# Reading a nanobody interface on UPF0102 protein A2110_02410

A tyrosine on a strand of the bacterial UPF0102 protein A2110_02410 offers a binder both an aromatic ring to lean on and a backbone to pair with. Beside it lie a short loop and a helix carrying charged and hydrophobic side chains.

Target: MAKHNVTGAQGEEAAQQFLKRKRYRVLERNIRTRLAEIDLVCRSPRRDTLVFVEVRARTENNAGSPEESIGRAKRTRLVRAAEAYVALKNYTGMYRIDAVCIVFSPSGEILRINHYENITE

Starting nanobody: QVQLVESGGGLVQAGGSLRLSCAASGFTSGIRLMGWYRQAPGKEREFVAAINRRLDTTYYADSVKGRFTISRDNAKNTVYLQMNSLKPEDTAVYYCAVHVVAGGPGRKVYAYWGQGTQVTVSS

The two are predicted to dock like this:
Amino acid sequence: MAKHNVTGAQGEEAAQQFLKRKRYRVLERNIRTRLAEIDLVCRSPRRDTLVFVEVRARTENNAGSPEESIGRAKRTRLVRAAEAYVALKNYTGMYRIDAVCIVFSPSGEILRINHYENITE
Amino acid sequence: QVQLVESGGGLVQAGGSLRLSCAASGFTSGIRLMGWYRQAPGKEREFVAAINRRLDTTYYADSVKGRFTISRDNAKNTVYLQMNSLKPEDTAVYYCAVHVVAGGPGRKVYAYWGQGTQVTVSS
């Protein structure tokens, strides 16, 4: 039974809808290659920046916040994934790495969504 | 304002080895990635390998993984590509490229390219 794992797919969908409401354009989802694992690749609302988005979602059960799961090791992995994408696509232009952190109630309601820009500075 | 000079290309028999070098000069302080791309006749330029300037992170295309090794010498701003077990399909012009990130709040990536070095693998 996989009842505790429902928030992963729900988190990514919620992040997409949230970012679309903020006028981000979602370009790619769930990139899982040998070179990179990236939850979302977006264009910023002004279309001038490529935005790599890490989605972290949790159910409210006091195992800590989703923000706490984005430590130094995770940030290094995110930088590597973005660099792999840049190299693979030969991308030039503006880019940054953001996080979207979501907390769900046990019934699946979104209790909060927070968007953090440029988390790997 | 980055200048790149490739060397090490040539003709080699299938199964053989070559080592490419690429030295960067000029404004090198912003280089984040150094890498290699290749273009065979009639094909689009494709990614081969890249290495992070500061971390021990390397990236390889699936077609070369296990046969090619990228490395760097930061003191010389030089990247190397060791190509082993060469196949005729590795025949291409190999281009060195660097990706430079400008500072400030929103990073901007620029790419600079060398003129390329021919690698020919005969069967």
């Amino acid at each position: 039974m996989a009842k505790h794992n429902v928030t992963g797919a729900q988190g990514e969908e919620a992040a997409q809808q949230f970012l679309k409401r903020k006028r981000y354009r979602v370009l790619e989802r769930n990139i899982r290659t040998r070179l990179a694992e990236i939850d979302l690749v977006c264009r910023s609302p002004r279309r001038d920046t490529l935005v790599f988005v890490e989605v972290r979602a949790r159910t409210e059960n006091n195992a800590g916040s989703p923000e706490e799961s984005i430590g130094r090791a995770k940030r290094t992995r995110l930088v590597r994934a973005a660099e792999a994408y840049v190299a693979l696509k030969n991308y030039t232009g503006m880019y940054r790495i953001d996080a979207v952190c979501i907390v769900f109630s046990p019934s699946g309601e979104i209790l909060r969504i927070n968007h953090y820009e440029n988390i790997t500075e | 304002q980055v200048q790149l000079v490739e060397s090490g290309g040539g003709l080699v028999q299938a199964g053989g080895s070559l080592r490419l070098s690429c030295a960067a000069s000029g404004f090198t302080s912003g280089i984040r990635l150094m890498g290699w791309y290749r273009q065979a006749p009639g094909k689009e330029r494709e990614f081969v390998a890249a290495i992070n300037r500061r971390l021990d992170t390397t990236y390889y295309a699936d077609s070369v993984k296990g046969r090619f090794t990228i490395s760097r010498d930061n003191a010389k701003n030089t990247v190397y590509l060791q190509m082993n077990s060469l196949k005729p399909e590795d025949t291409a012009v190999y281009y060195c490229a660097v990706h430079v990130v400008a500072g400030g709040p929103g990073r901007k990536v620029y790419a600079y390219w060398g003129q390329g070095t021919q690698v020919t693998v005969s069967s």

All structures and binding effects here are computed, not measured, and may be mistaken. Numbering is sequential along each chain, with no antibody scheme.

Initially, the binder's CDR3 loop follows the target from Gly93 to Tyr95, while CDR1, CDR2 and the framework meet the helix around target Glu83. Each variant adds substitutions to the working design, the best so far, and is compared with it. Because they come in threes, explanations are inferences.

## CDR3 and its neighbouring loops

What happens with L55G, H99F and A102P?

Prediction: a loss of binding, so the starting design stays. Binder His99 originally packs against target Val86 and hydrogen-bonds to Asn90. Phenylalanine cannot form that bond, while glycine and proline alter loop flexibility. The variant has no reliable pose, leaving the cause open.

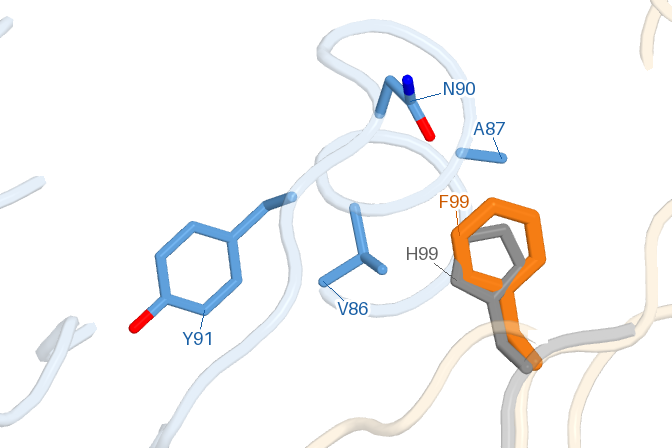
H99F near target Val86 and Asn90, with the old side chain gray, the new one orange and target residues blue. Only one of the repeated predictions is pictured each time, with dashes for its possible hydrogen bonds; the description keeps to bonds found in a majority of the models.

How do V101I, R107F and K108L fare in CDR3?

Prediction: affinity rises, and this becomes the working design. Binder Phe107 gives up arginine's salt bridge to target Glu121 but keeps the backbone hydrogen bond and packing with Tyr95. Leu108 covers target Gly93 and Met94 as lysine did, and Ile101 newly grazes Tyr95. Hydrophobic company may suit that ring.

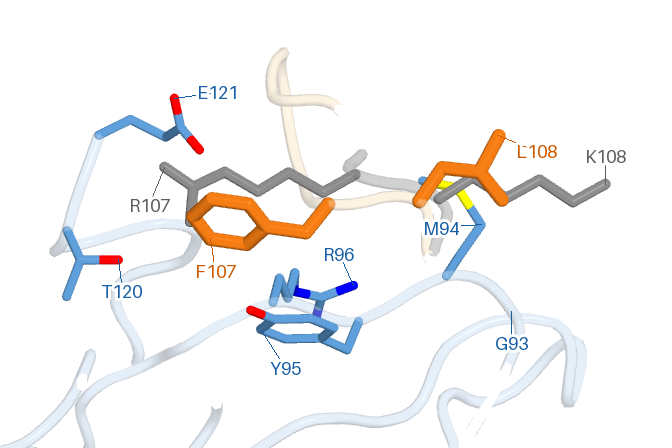
R107F and K108L beside target Gly93, Met94, Tyr95 and Glu121.

What about L33T, N52R and V109R?

Prediction: a large loss of binding, with no dependable pose, and the variant is dropped. In the working design, binder Leu33 brushes the helix, Asn52 hydrogen-bonds to target Glu83, and Val109 nestles against target Thr92 and Tyr95. Long, charged arginines may fit poorly in these spots.

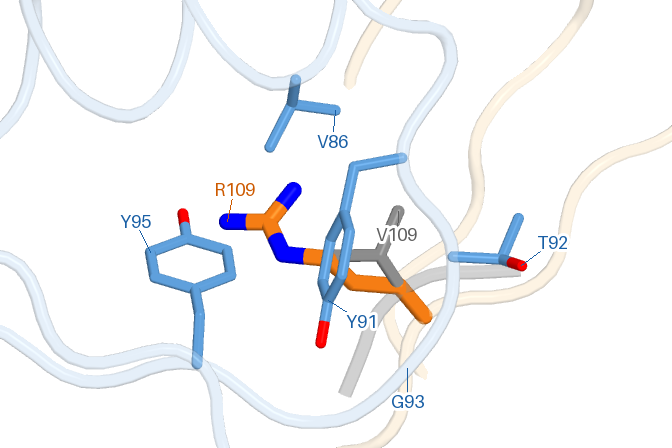
V109R laid onto the earlier pose, near target Val86, Thr92 and Tyr95.

What follows from L55G, G106P and F107R?

Prediction: binding weakens, so none is kept. Binder Arg107 recovers the salt bridge to target Glu121, and Pro106 packs against Met94. However, Gly55 loses leucine's light touch on target Arg80, and binder Asn52 no longer bonds to Glu83. Losses at the helix may outweigh the new contacts.

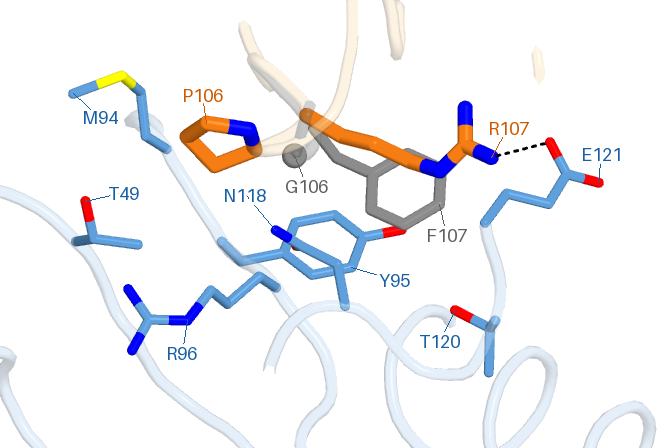
F107R and G106P near target Met94, Tyr95 and Glu121.

Where do H99K, L108K and Y110T lead?

Prediction: a gain in binding, and all three carry forward. Binder Lys99 keeps the hydrogen bond to target Asn90, though not histidine's packing on Val86. The restored Lys108 still lies against target Met94, and Thr110 gives up a faint contact with Thr92. Binder Gly106 gains a backbone hydrogen bond to target Glu121, which may help.

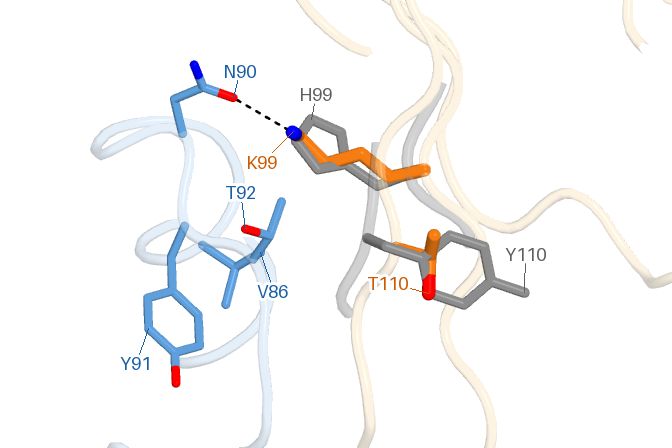
H99K and Y110T near target Val86, Asn90 and Thr92.

## Along the target's strand

How does the interface respond to G106I, F107L and V109Y?

Prediction: affinity falls steeply, no credible pose emerges, and the working design stands. Binder Val109 ordinarily sits among target Val86, Thr92 and Tyr95, its backbone bonded to Gly93. Tyrosine may be too bulky there, and isoleucine could disturb Gly106's backbone bonds to target Asn118 and Glu121.

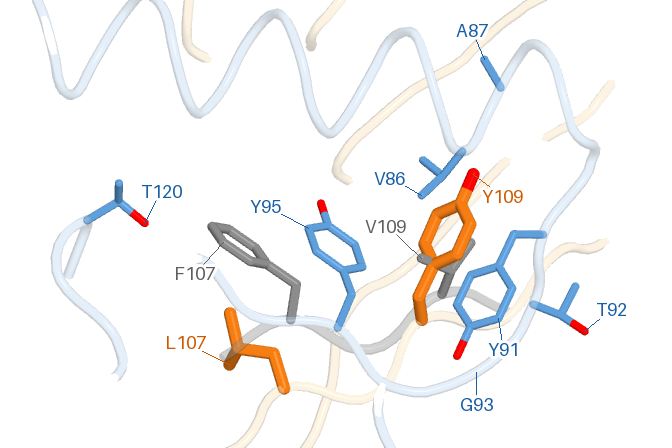
V109Y and F107L near target Val86, Thr92, Gly93 and Tyr95.

And with R32K, V109N and A111L?

Prediction: binding is greatly diminished, without a trustworthy pose, so these are discarded. Asparagine is near valine in size but polar, plausibly a poor match for target Val86 and Tyr95. Lysine might also alter binder Arg32's salt bridge to target Glu83, and leucine adds bulk near Thr92.

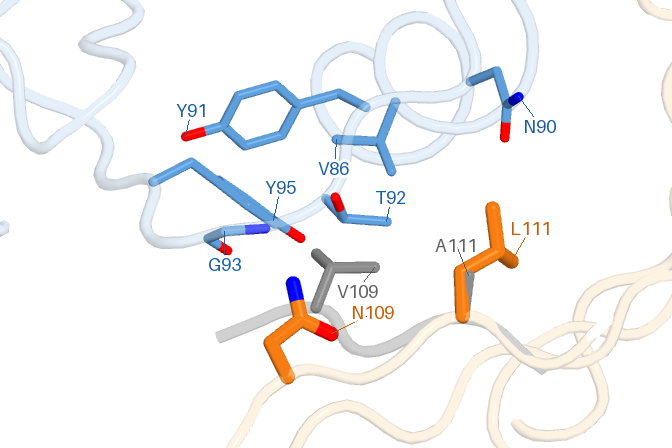
V109N and A111L laid onto the earlier pose, near target Val86, Thr92 and Tyr95.

What do N52S, G103P and G106A do?

Prediction: binding strengthens, giving a new working design. The smaller binder Ser52 retains the hydrogen bond to target Glu83, and nearby Leu55 now packs against Arg80 and Glu83. Ala106 trades glycine's backbone bonds for light contacts along the target strand, while Pro103 makes no lasting contact. Replacing glycines may stiffen CDR3 usefully.

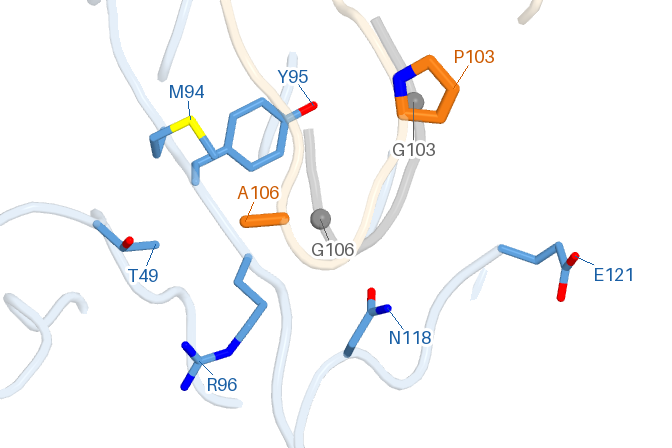
G106A and G103P near target Thr49, Met94, Tyr95 and Arg96.

## Between helix and strand

What is the effect of L33I, L55M and P105V?

Prediction: a loss of affinity, so the working design holds. Binder Leu55 spans target Val79, Arg80 and Glu83, whereas methionine packs only against Arg80. Ile33 settles on target Glu83 and Val105 makes a backbone bond to Asn118, but these apparently do not compensate.

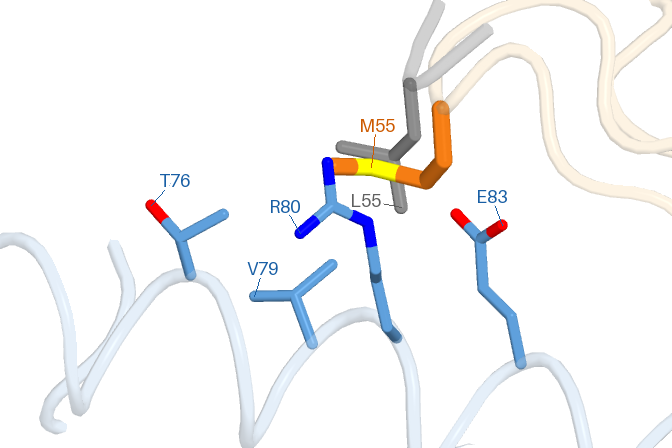
L55M beside target Val79, Arg80 and Glu83.

How about R32H, Y59R and P105G?

Prediction: binding weakens sharply, with no convincing pose, and nothing is retained. Binder Tyr59 normally packs against target Leu35 and Ala84 and hydrogen-bonds to Glu83, a double role that arginine may fill badly. Histidine, shorter and mostly neutral, is also unlikely to reproduce binder Arg32's salt bridge.

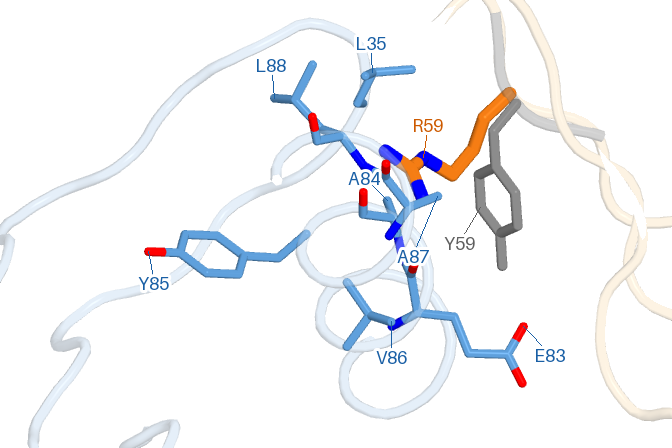
Y59R laid onto the earlier pose, near target Leu35, Glu83 and Ala84.

What comes of S29D, K99F and F107L?

Prediction: affinity is about unchanged, and the working design remains. Binder Leu107 preserves the backbone bond and packing with target Tyr95, while Asp29, like serine, makes no stable contact. Phe99 exchanges the bond to target Asn90 for packing on Val86. Phe99 and Leu107 can thus be tolerated, although each appeared in an earlier losing variant.

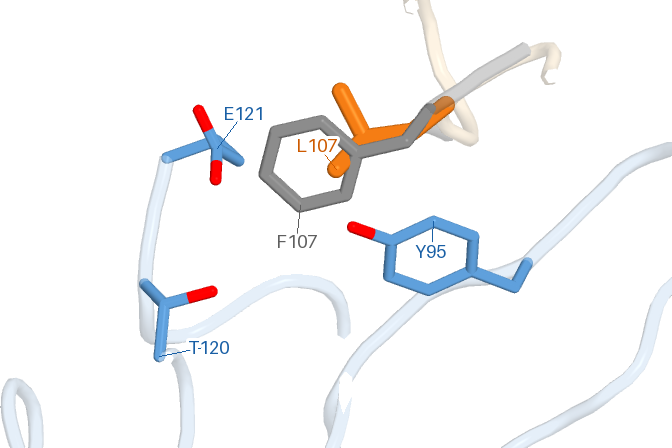
F107L beside target Tyr95, Thr120 and Glu121.

How do K99Y, F107V and T110R compare?

Prediction: a large loss of binding, so the variant is set aside. Binder Tyr99 reaches target Val86 and the Tyr91 backbone, and Arg110 packs against Met94. But Val107 shifts toward target Asn118 and Glu121, losing the backbone bond and packing with Tyr95, and binder Ile101 leaves that ring too. Disrupted strand pairing is a likely cost.

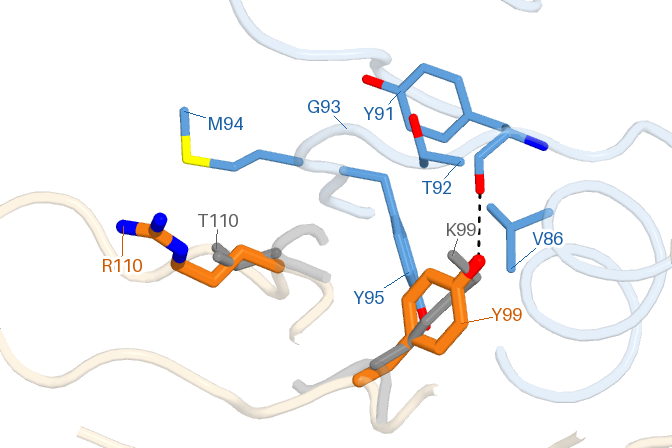
K99Y and T110R near target Val86, Tyr91 and Met94, with the old binder laid onto the new pose.

## CDR2 against the helix

What happens under L55R, Y59E and F107L?

Prediction: affinity drops substantially, no reliable pose forms, and the variant is dropped. Since Leu107 was tolerated before, suspicion falls on CDR2. Binder Arg55 would bring positive charge near target Arg80, and Glu59 negative charge near Glu83, each replacing a side chain that packs against the helix.

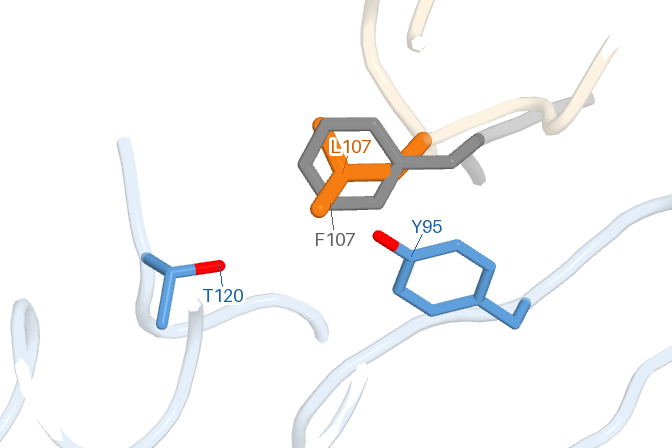
F107L near target Tyr95 and Thr120.

What do S29D, L55S and A102I bring?

Prediction: binding is diminished, and none carries forward. Binder positions 29 and 102 make no lasting contact before or after. Ser55 loses leucine's packing on target Val79, Arg80 and Glu83, the clearest explanation, as serine is probably too small and polar to cover them.

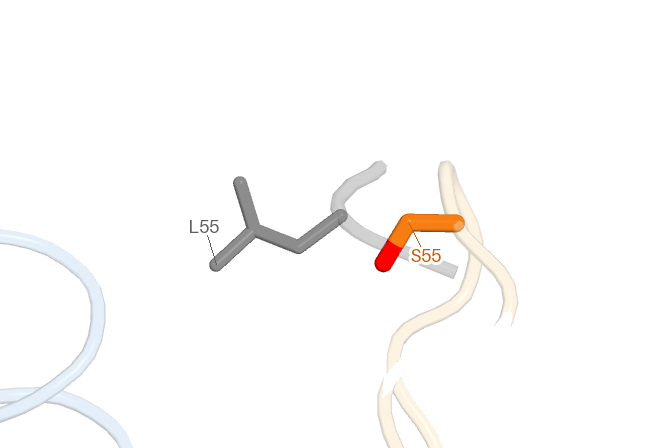
L55S with the old binder laid onto the new pose and no target residue close enough to draw.

How do S52R, Y59L and T110V turn out?

Prediction: a major loss of binding, without a dependable pose, leaving the working design in place. Arginine could attract target Glu83 but may crowd the space binder Ser52 occupies. Leu59 lacks tyrosine's hydroxyl for bonding to that glutamate. Val110 replaces a threonine with no stable contact.

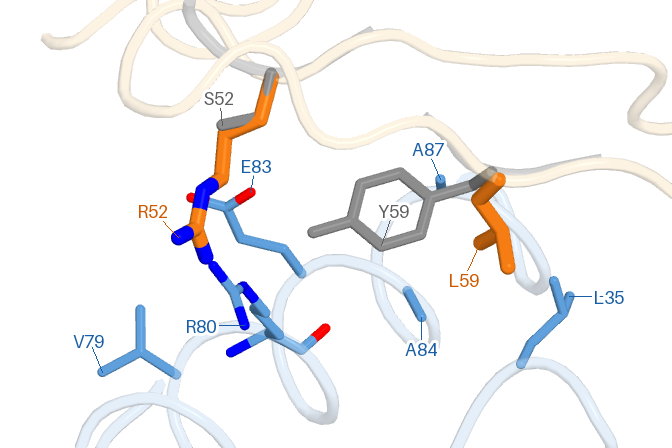
Y59L and S52R laid onto the earlier pose, near target Leu35, Arg80, Glu83 and Ala84.

## What this target wants

The best design overall carries N52S, H99K, V101I, G103P, G106A, R107F and Y110T. It is predicted to bind far more strongly than the start, with a moderately confident interface.

Final nanobody: QVQLVESGGGLVQAGGSLRLSCAASGFTSGIRLMGWYRQAPGKEREFVAAISRRLDTTYYADSVKGRFTISRDNAKNTVYLQMNSLKPEDTAVYYCAVKVIAPGPAFKVTAYWGQGTQVTVSS

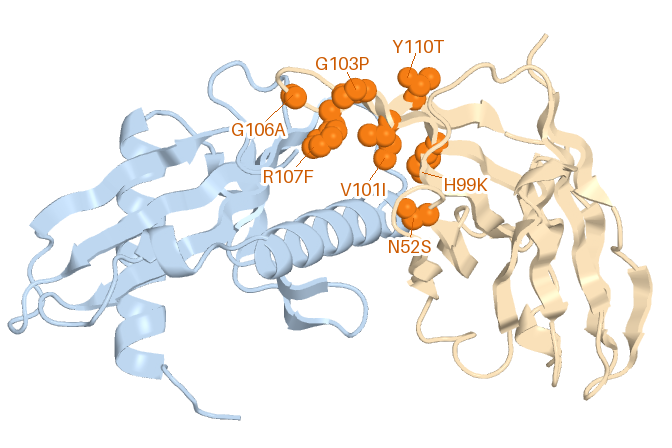
The final complex, with the target pale blue, the binder pale orange and side chains that differ from the start as orange spheres.

Along the strand, the predictions favor backbone pairing from binder positions 107 and 109 to target Tyr95 and Gly93. Hydrophobic side chains surround Tyr95: isoleucine at 101, phenylalanine or leucine at 107, and compact valine at 109. Binder Lys99 bonds to target Asn90, though phenylalanine can be accommodated.

At the helix, they favor meeting target Glu83 with binder Arg32, a small polar residue at 52 and Tyr59, with Leu55 packed alongside. The binder's framework residues Tyr37, Phe47 and Trp113, never varied, cover target Ala87, Leu88 and Asn90.

The predictions caution against arginine at binder position 52, valine at 107, and replacing Arg32, Leu55, Tyr59 or Val109. Every variant with such a substitution is predicted to weaken binding, although none tests it alone.